# Side-chain edits in a minibinder against a Sphingomonadales DNA-binding protein

The site on this DNA-binding protein from Sphingomonadales poses a mixed chemical problem. Positively charged side chains, polar groups and nonpolar carbon lie close together across its helices and loops. A binder must displace water from this surface and compensate for the interactions that the water provided.

Target sequence: MSTQRLTQVEPAVVNKMAAMLKSQKPEVIQNHFGIGLNTWVKLREGKAIRHSVAVRLLQRLQKDELI

Starting minibinder, 83 residues: SNNERNRRIALDMLRELKAQAREAGDKEREEKVDQLIRQLVEEGHDPDEVADDALNYTTDPATRRRFEAFIRALDEELEAEQQ

All structures here are predictions, and every binding outcome is computed from them rather than measured.

The starting binder meets the target through helix 3, the loop before it, and helix 4. Each variant is made from and compared with the template, the best design so far, which is initially the starting sequence.

## Q82->L

The entry for Q82->L lists its predicted effect on binding as strongly unfavorable. In the template, Q82 at the end of binder helix 4 rests against target L6 and hydrogen-bonds to the backbone of target Q4. With leucine, the binder has no reliable placement on the target. A polar side chain appears to suit this position, although the result does not single out the hydrogen bond as the cause. The template is unchanged.

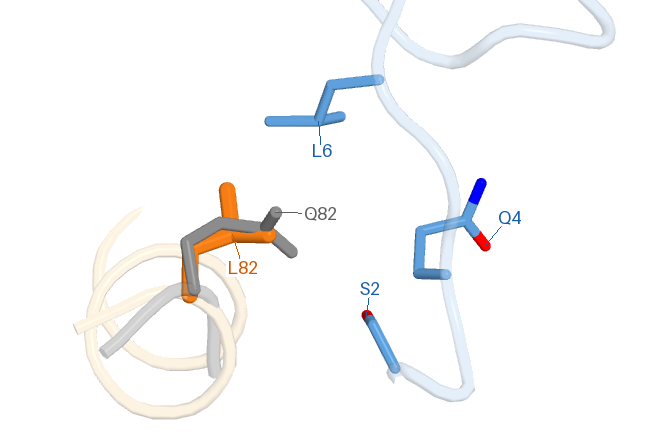
Q82->L laid onto the template's pose near target S2, Q4 and L6, with the old side chain gray, the new one orange and target residues blue. Only one of the repeated predictions is pictured each time, with dashes for its possible hydrogen bonds; a bond that most other predictions lack is treated as absent in the text.

## H45->E

Swapping in H45->E is predicted to leave a much weaker binder. H45, in the binder loop before helix 3, lies against target R56. Glutamate could in principle pair with that arginine, but no dependable complex emerges, so opposite charge alone seems insufficient here. H45 stays.

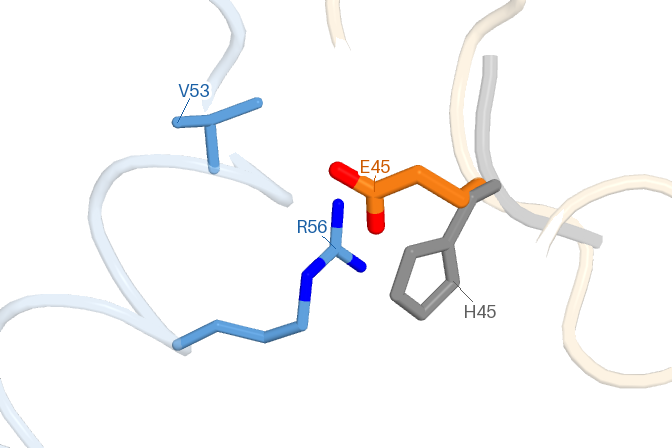
H45->E laid onto the template's pose, with target V53 and R56.

## N3->E

If we introduce N3->E, we see tighter predicted binding. Position 3 lies in binder helix 1, and neither residue makes a lasting contact with the target, so the contacts do not explain the gain. Longer-range attraction to the positively charged site is one possibility. This variant becomes the template.

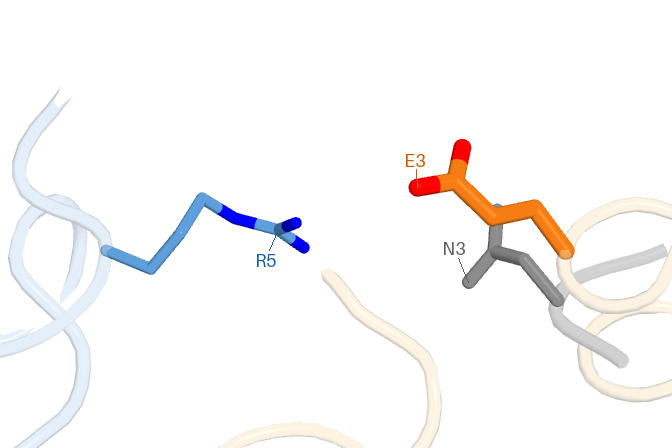
N3->E, shown with target R5.

## D52->H

The computed effect of D52->H on binding is strongly unfavorable. D52 in binder helix 3 sits against target G36 and N38 and hydrogen-bonds to the backbones and side chains of target N38 and T39. These residues lie at the start of a helix, where exposed backbone NH groups typically welcome a carboxylate. The bulkier, mostly neutral histidine probably cannot reproduce this arrangement, and the variant finds no convincing pose. D52 is retained.

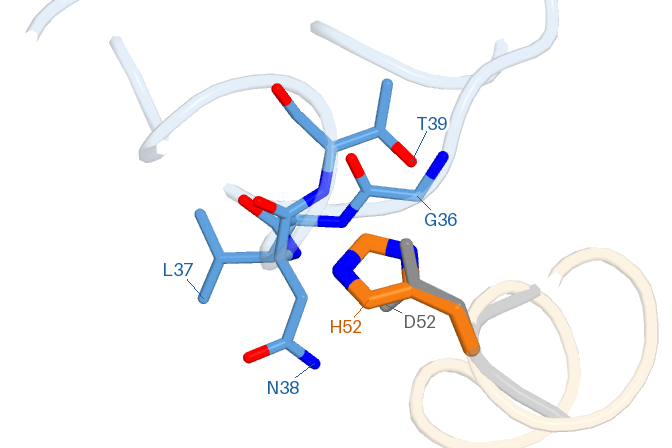
D52->H laid onto the template's pose, with target G36, L37, N38 and T39.

## I71->E

Swapping in I71->E gives a far weaker binder in the prediction. I71 in binder helix 4 only grazes target N38, yet with glutamate the complex cannot be modelled reliably. So slight a contact does not account for the loss; isoleucine may instead support the binder's own helix packing. The edit is dropped.

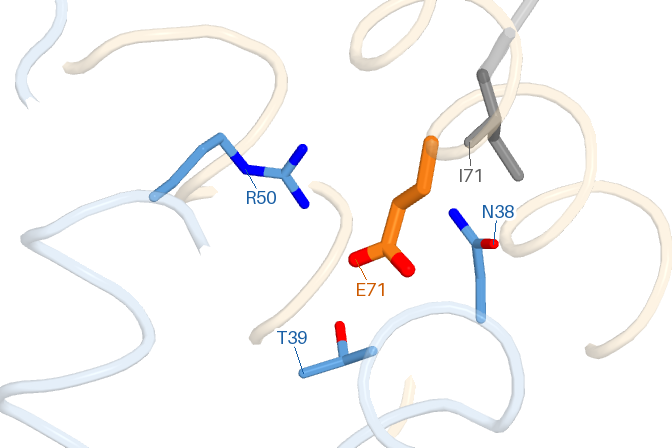
I71->E, with target N38, T39 and R50.

## E49->S and L55->P

If we introduce E49->S and L55->P together, predicted binding becomes much looser. Both lie in binder helix 3, where E49 touches target V53 and forms a salt bridge with target R56, while L55 brushes target N38. The variant has no trustworthy docked arrangement. Proline may disrupt the helix that carries binder D52, but the effects of the two edits cannot be separated. Neither is kept.

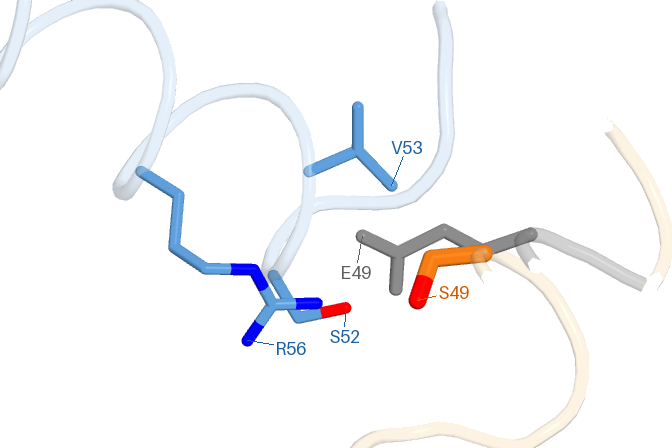
E49->S laid onto the template's pose, with target S52, V53 and R56.

## D53->L and N56->Y

The entry for D53->L with N56->Y lists a strongly favorable predicted effect on binding. In binder helix 3, position 53 trades a hydrogen bond to the backbone of target G36 for packing against target Q30 and I35. Binder position 56 shifts its contact from target P26 to E27, and binder Y57 gains a hydrogen bond to target Q30. Covering nonpolar surface around target I35 plausibly helps, although this pair alone cannot assign the credit. Both edits enter the template.

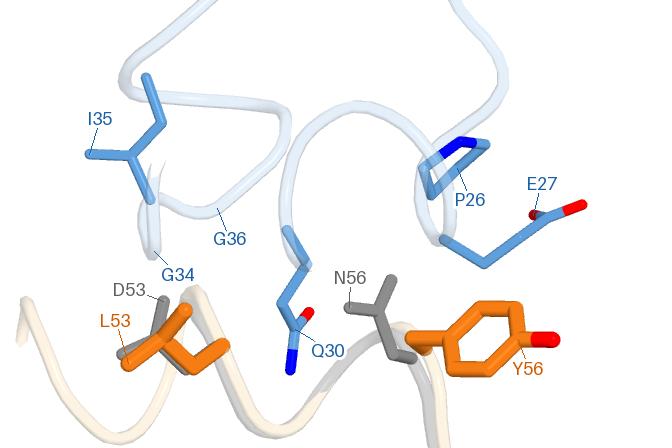
D53->L and N56->Y, with target P26, E27, Q30 and I35.

## H45->L and E49->I

Swapping in H45->L and E49->I is expected to weaken binding greatly. Binder L45 scarcely reaches target R56, against which histidine rests. Binder I49 lies against target R50 and V53 but cannot form glutamate's salt bridge to target R56. Binder D52 also exchanges a hydrogen bond to target N38 for one to the backbone of target L37. Loosening the hold on target R56 from both positions at once may explain the loss. The template stands.

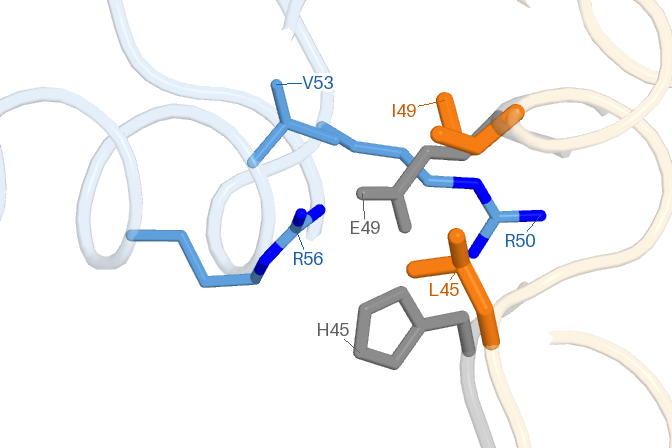
H45->L and E49->I, with target R50, V53 and R56.

## Y57->T

If we introduce Y57->T, modelled binding holds about steady. Threonine at this helix 3 position loses tyrosine's hydrogen bond to target Q30 and makes no persistent target contact. Meanwhile, binder Y56 moves from target E27 to P26 and L37. The hydrogen bond appears either dispensable or offset by that repacking. The template keeps Y57.

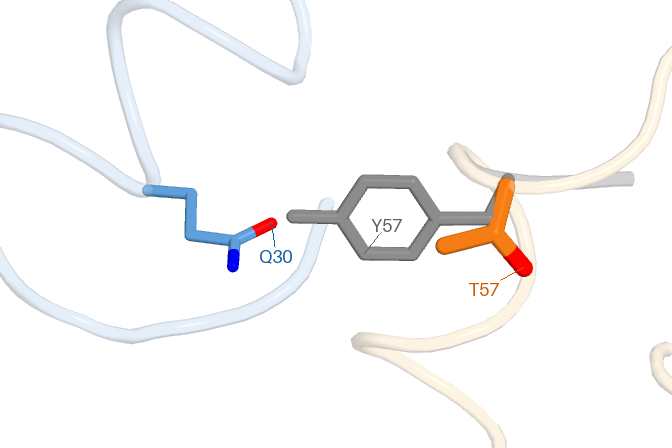
Y57->T, with target Q30.

## H45->Q

The predicted effect of H45->Q on binding is essentially null. Glutamine preserves the loop's packing against target R56 and adds a hydrogen bond to it. Nearby, binder E49 gives up its salt bridge to that arginine and bonds to target T39 and the G36 backbone, while binder D52 loses its bond to the target T39 side chain. These exchanges seem to balance, suggesting that a neutral polar residue can stand in for histidine. The edit is not carried forward.

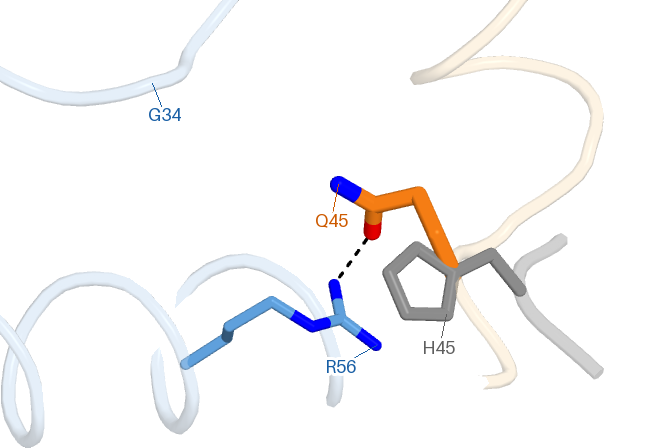
H45->Q, with target G34 and R56.

## H45->L and L78->E

Swapping in H45->L and L78->E leaves a much weaker predicted binder. L78 in binder helix 4 nestles against target R5, L6 and R50. Glutamate still touches target L6 and forms salt bridges with the arginines. Binder L45 maintains contact with target R56, but binder E49 loses its salt bridge there. The new charge pairs may not repay the cost of stripping water from glutamate, though H45->L could also be responsible. Both edits are discarded.

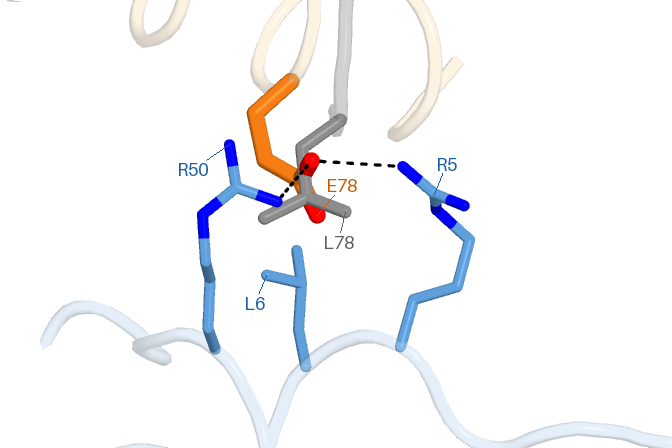
L78->E, with target R5, L6 and R50.

## E81->V

With E81->V introduced, we see little change in computed binding. Near the end of binder helix 4, a salt bridge to target R5 gives way to packing against target Q4. Binder L78 also shifts from target R5 to Q4, and binder Q82 hydrogen-bonds to the target Q4 backbone. This edge of the interface apparently accepts either arrangement. E81 remains in the template.

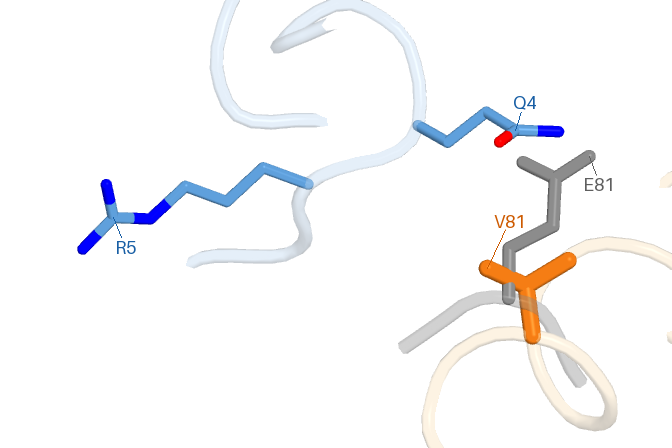
E81->V, with target Q4 and R5.

## D52->A

The entry for D52->A lists its modelled effect on binding as strongly unfavorable. Alanine removes the carboxylate that hydrogen-bonds to target N38 and T39, and the binder's placement becomes uncertain. Because both small alanine and bulky histidine fare badly, loss of the polar network is a likelier explanation than crowding alone. D52 stays.

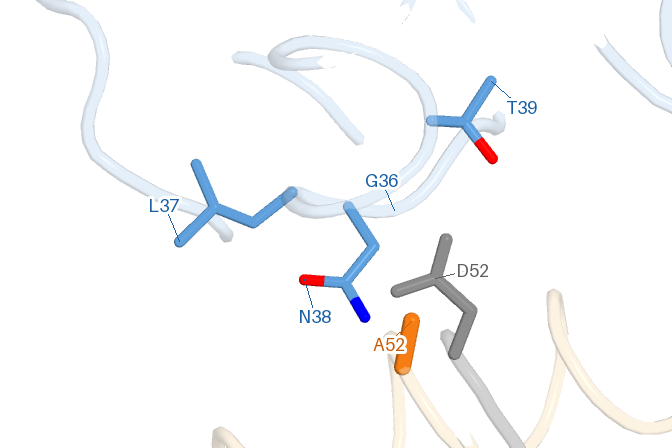
D52->A, with target G36, L37, N38 and T39.

## D48->I and L53->R

Swapping in D48->I and L53->R is predicted to make the binder far weaker. In binder helix 3, I48 touches target R50 but lacks aspartate's salt bridge to it. Binder R53 retains contact with target Q30 and I35 and hydrogen-bonds to the target G34 backbone, while binder Y57 loses its bond to target Q30. Removing an acid and adding a base probably suits this positively charged site poorly, but neither edit is isolated. The template is unchanged.

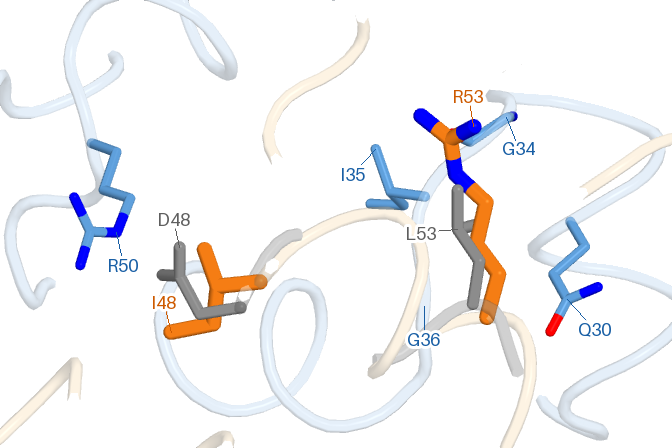
D48->I and L53->R, with target Q30, G34, I35 and R50.

## L53->N

If we introduce L53->N, we see looser predicted binding. Asparagine hydrogen-bonds to target Q30 through both its backbone and its side chain, but leucine's packing against target Q30 and I35 disappears. As the two residues are similar in size, the result suggests that nonpolar contact is worth more here than added hydrogen bonds. L53 is retained.

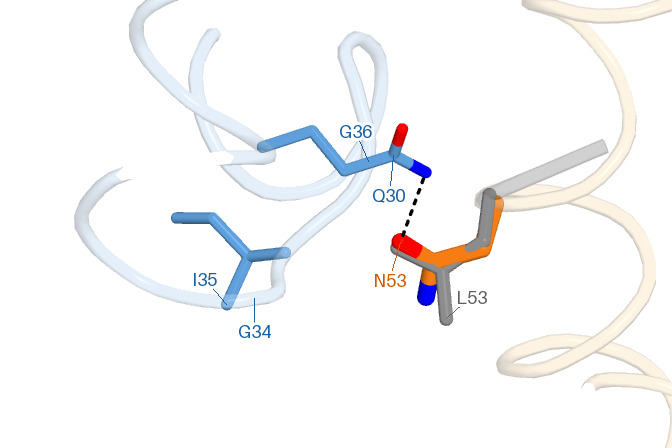
L53->N, with target Q30, G34, I35 and G36.

## Y56->N

The computed effect of Y56->N on binding is favorable. Tyrosine in binder helix 3 lies against target E27, whereas the restored asparagine touches target P26 and hydrogen-bonds to target Q30. Binder L53 also extends its packing to target G36, so the smaller amide seems to fit better beside leucine. This variant becomes the template. It also isolates D53->L as the source of the earlier paired gain, since the design ranks higher still without tyrosine.

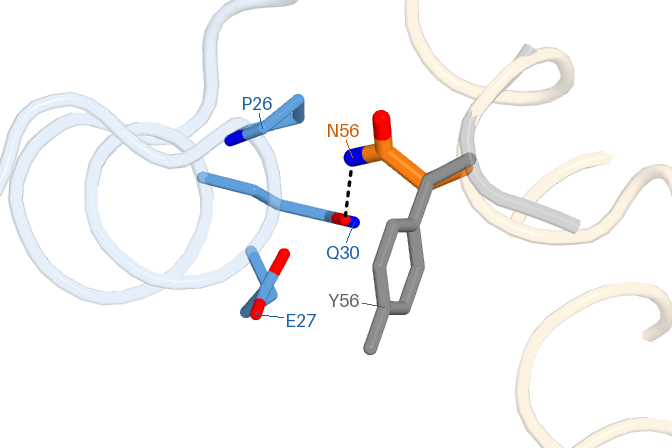
Y56->N, with target P26, E27 and Q30.

## E49->L

Swapping in E49->L leaves an about equally good binder in the prediction. Leucine keeps the contact with target V53 and adds target I35, but forfeits the salt bridge to target R56. The backbones of binder E43 and G44 now hydrogen-bond to that arginine, while binder D46 loses its salt bridge to target R50. The new contacts plausibly compensate for the lost charge pairs. The template keeps E49.

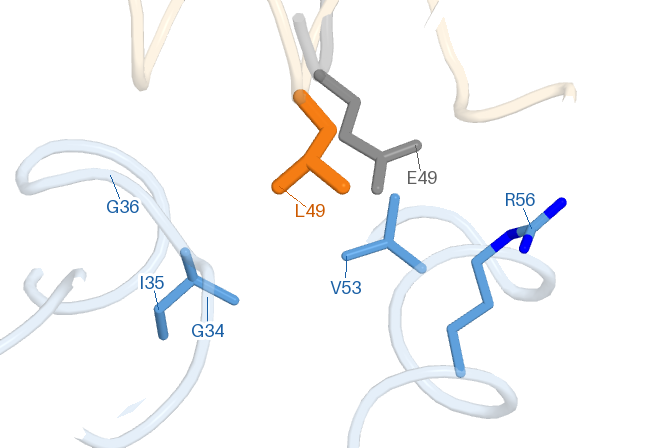
E49->L, with target I35, V53 and R56.

## D46->W and E49->W

If we introduce D46->W and E49->W, modelled binding is much looser. In the binder loop, D46 pairs with target R50 and hydrogen-bonds to target S52, whereas W46 makes no stable contact. Binder W49 rests against target S52 and R56, and the whole binder shifts. Binder H45 leaves target R56, and binder D52 loses its contacts with target G36 and the N38 backbone. The two large rings together probably do not fit the original arrangement. Neither edit is kept.

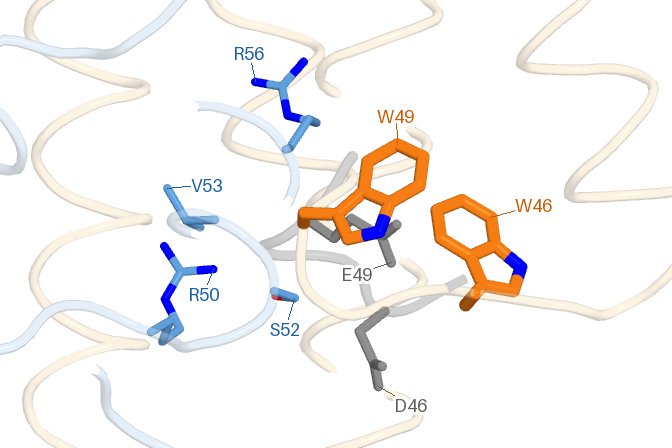
D46->W and E49->W, with the template laid onto the new pose beside target R50, S52, V53 and R56.

## The resulting design and the target's preferences

The best design of the series carries N3->E and D53->L, and its predicted binding ranks far above that of the start.

Final sequence: SNEERNRRIALDMLRELKAQAREAGDKEREEKVDQLIRQLVEEGHDPDEVADLALNYTTDPATRRRFEAFIRALDEELEAEQQ

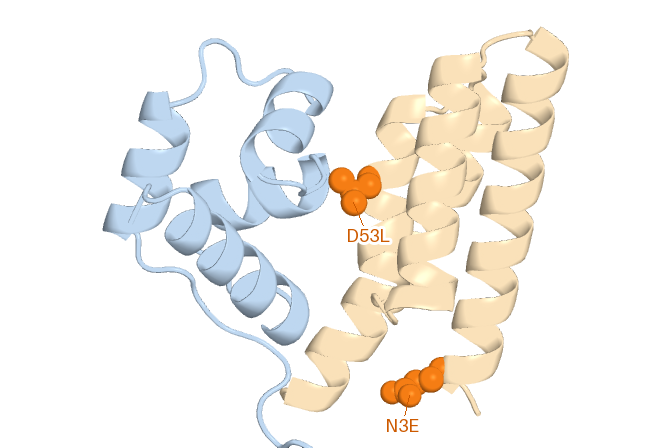
The whole final complex, with the target pale blue, the binder pale orange and the side chains that differ from the start as orange spheres.

The predictions favor an acidic binder with well-placed nonpolar side chains. On binder helix 3, they favor aspartate at 52 to meet target N38 and T39, leucine at 53 to cover target Q30, I35 and G36, and asparagine over tyrosine at 56. They also favor histidine or glutamine at binder position 45 against target R56, and glutamine over leucine at 82 beside target L6. Binder E3 and I71 are preferred for reasons that direct contacts do not reveal.

Around this core, binder D46 and D48 pair with target R50, binder D75 pairs with target K42, and binder L78 lies against target R5, L6 and R50. These contacts are reasonable to preserve, although none of these residues is varied alone. Binder positions 49, 57 and 81 are more forgiving, accepting leucine, threonine and valine respectively with little predicted change.

The predictions argue against replacing binder D52, placing a small polar residue at 53, or putting glutamate at 45 or 71. On the less specific evidence of paired edits, they also disfavor proline within helix 3, leucine at 45, tryptophans at 46 and 49, and a shift toward positive charge. An added hydrogen bond or salt bridge does not by itself ensure tighter predicted binding, because its value depends on the contacts it displaces.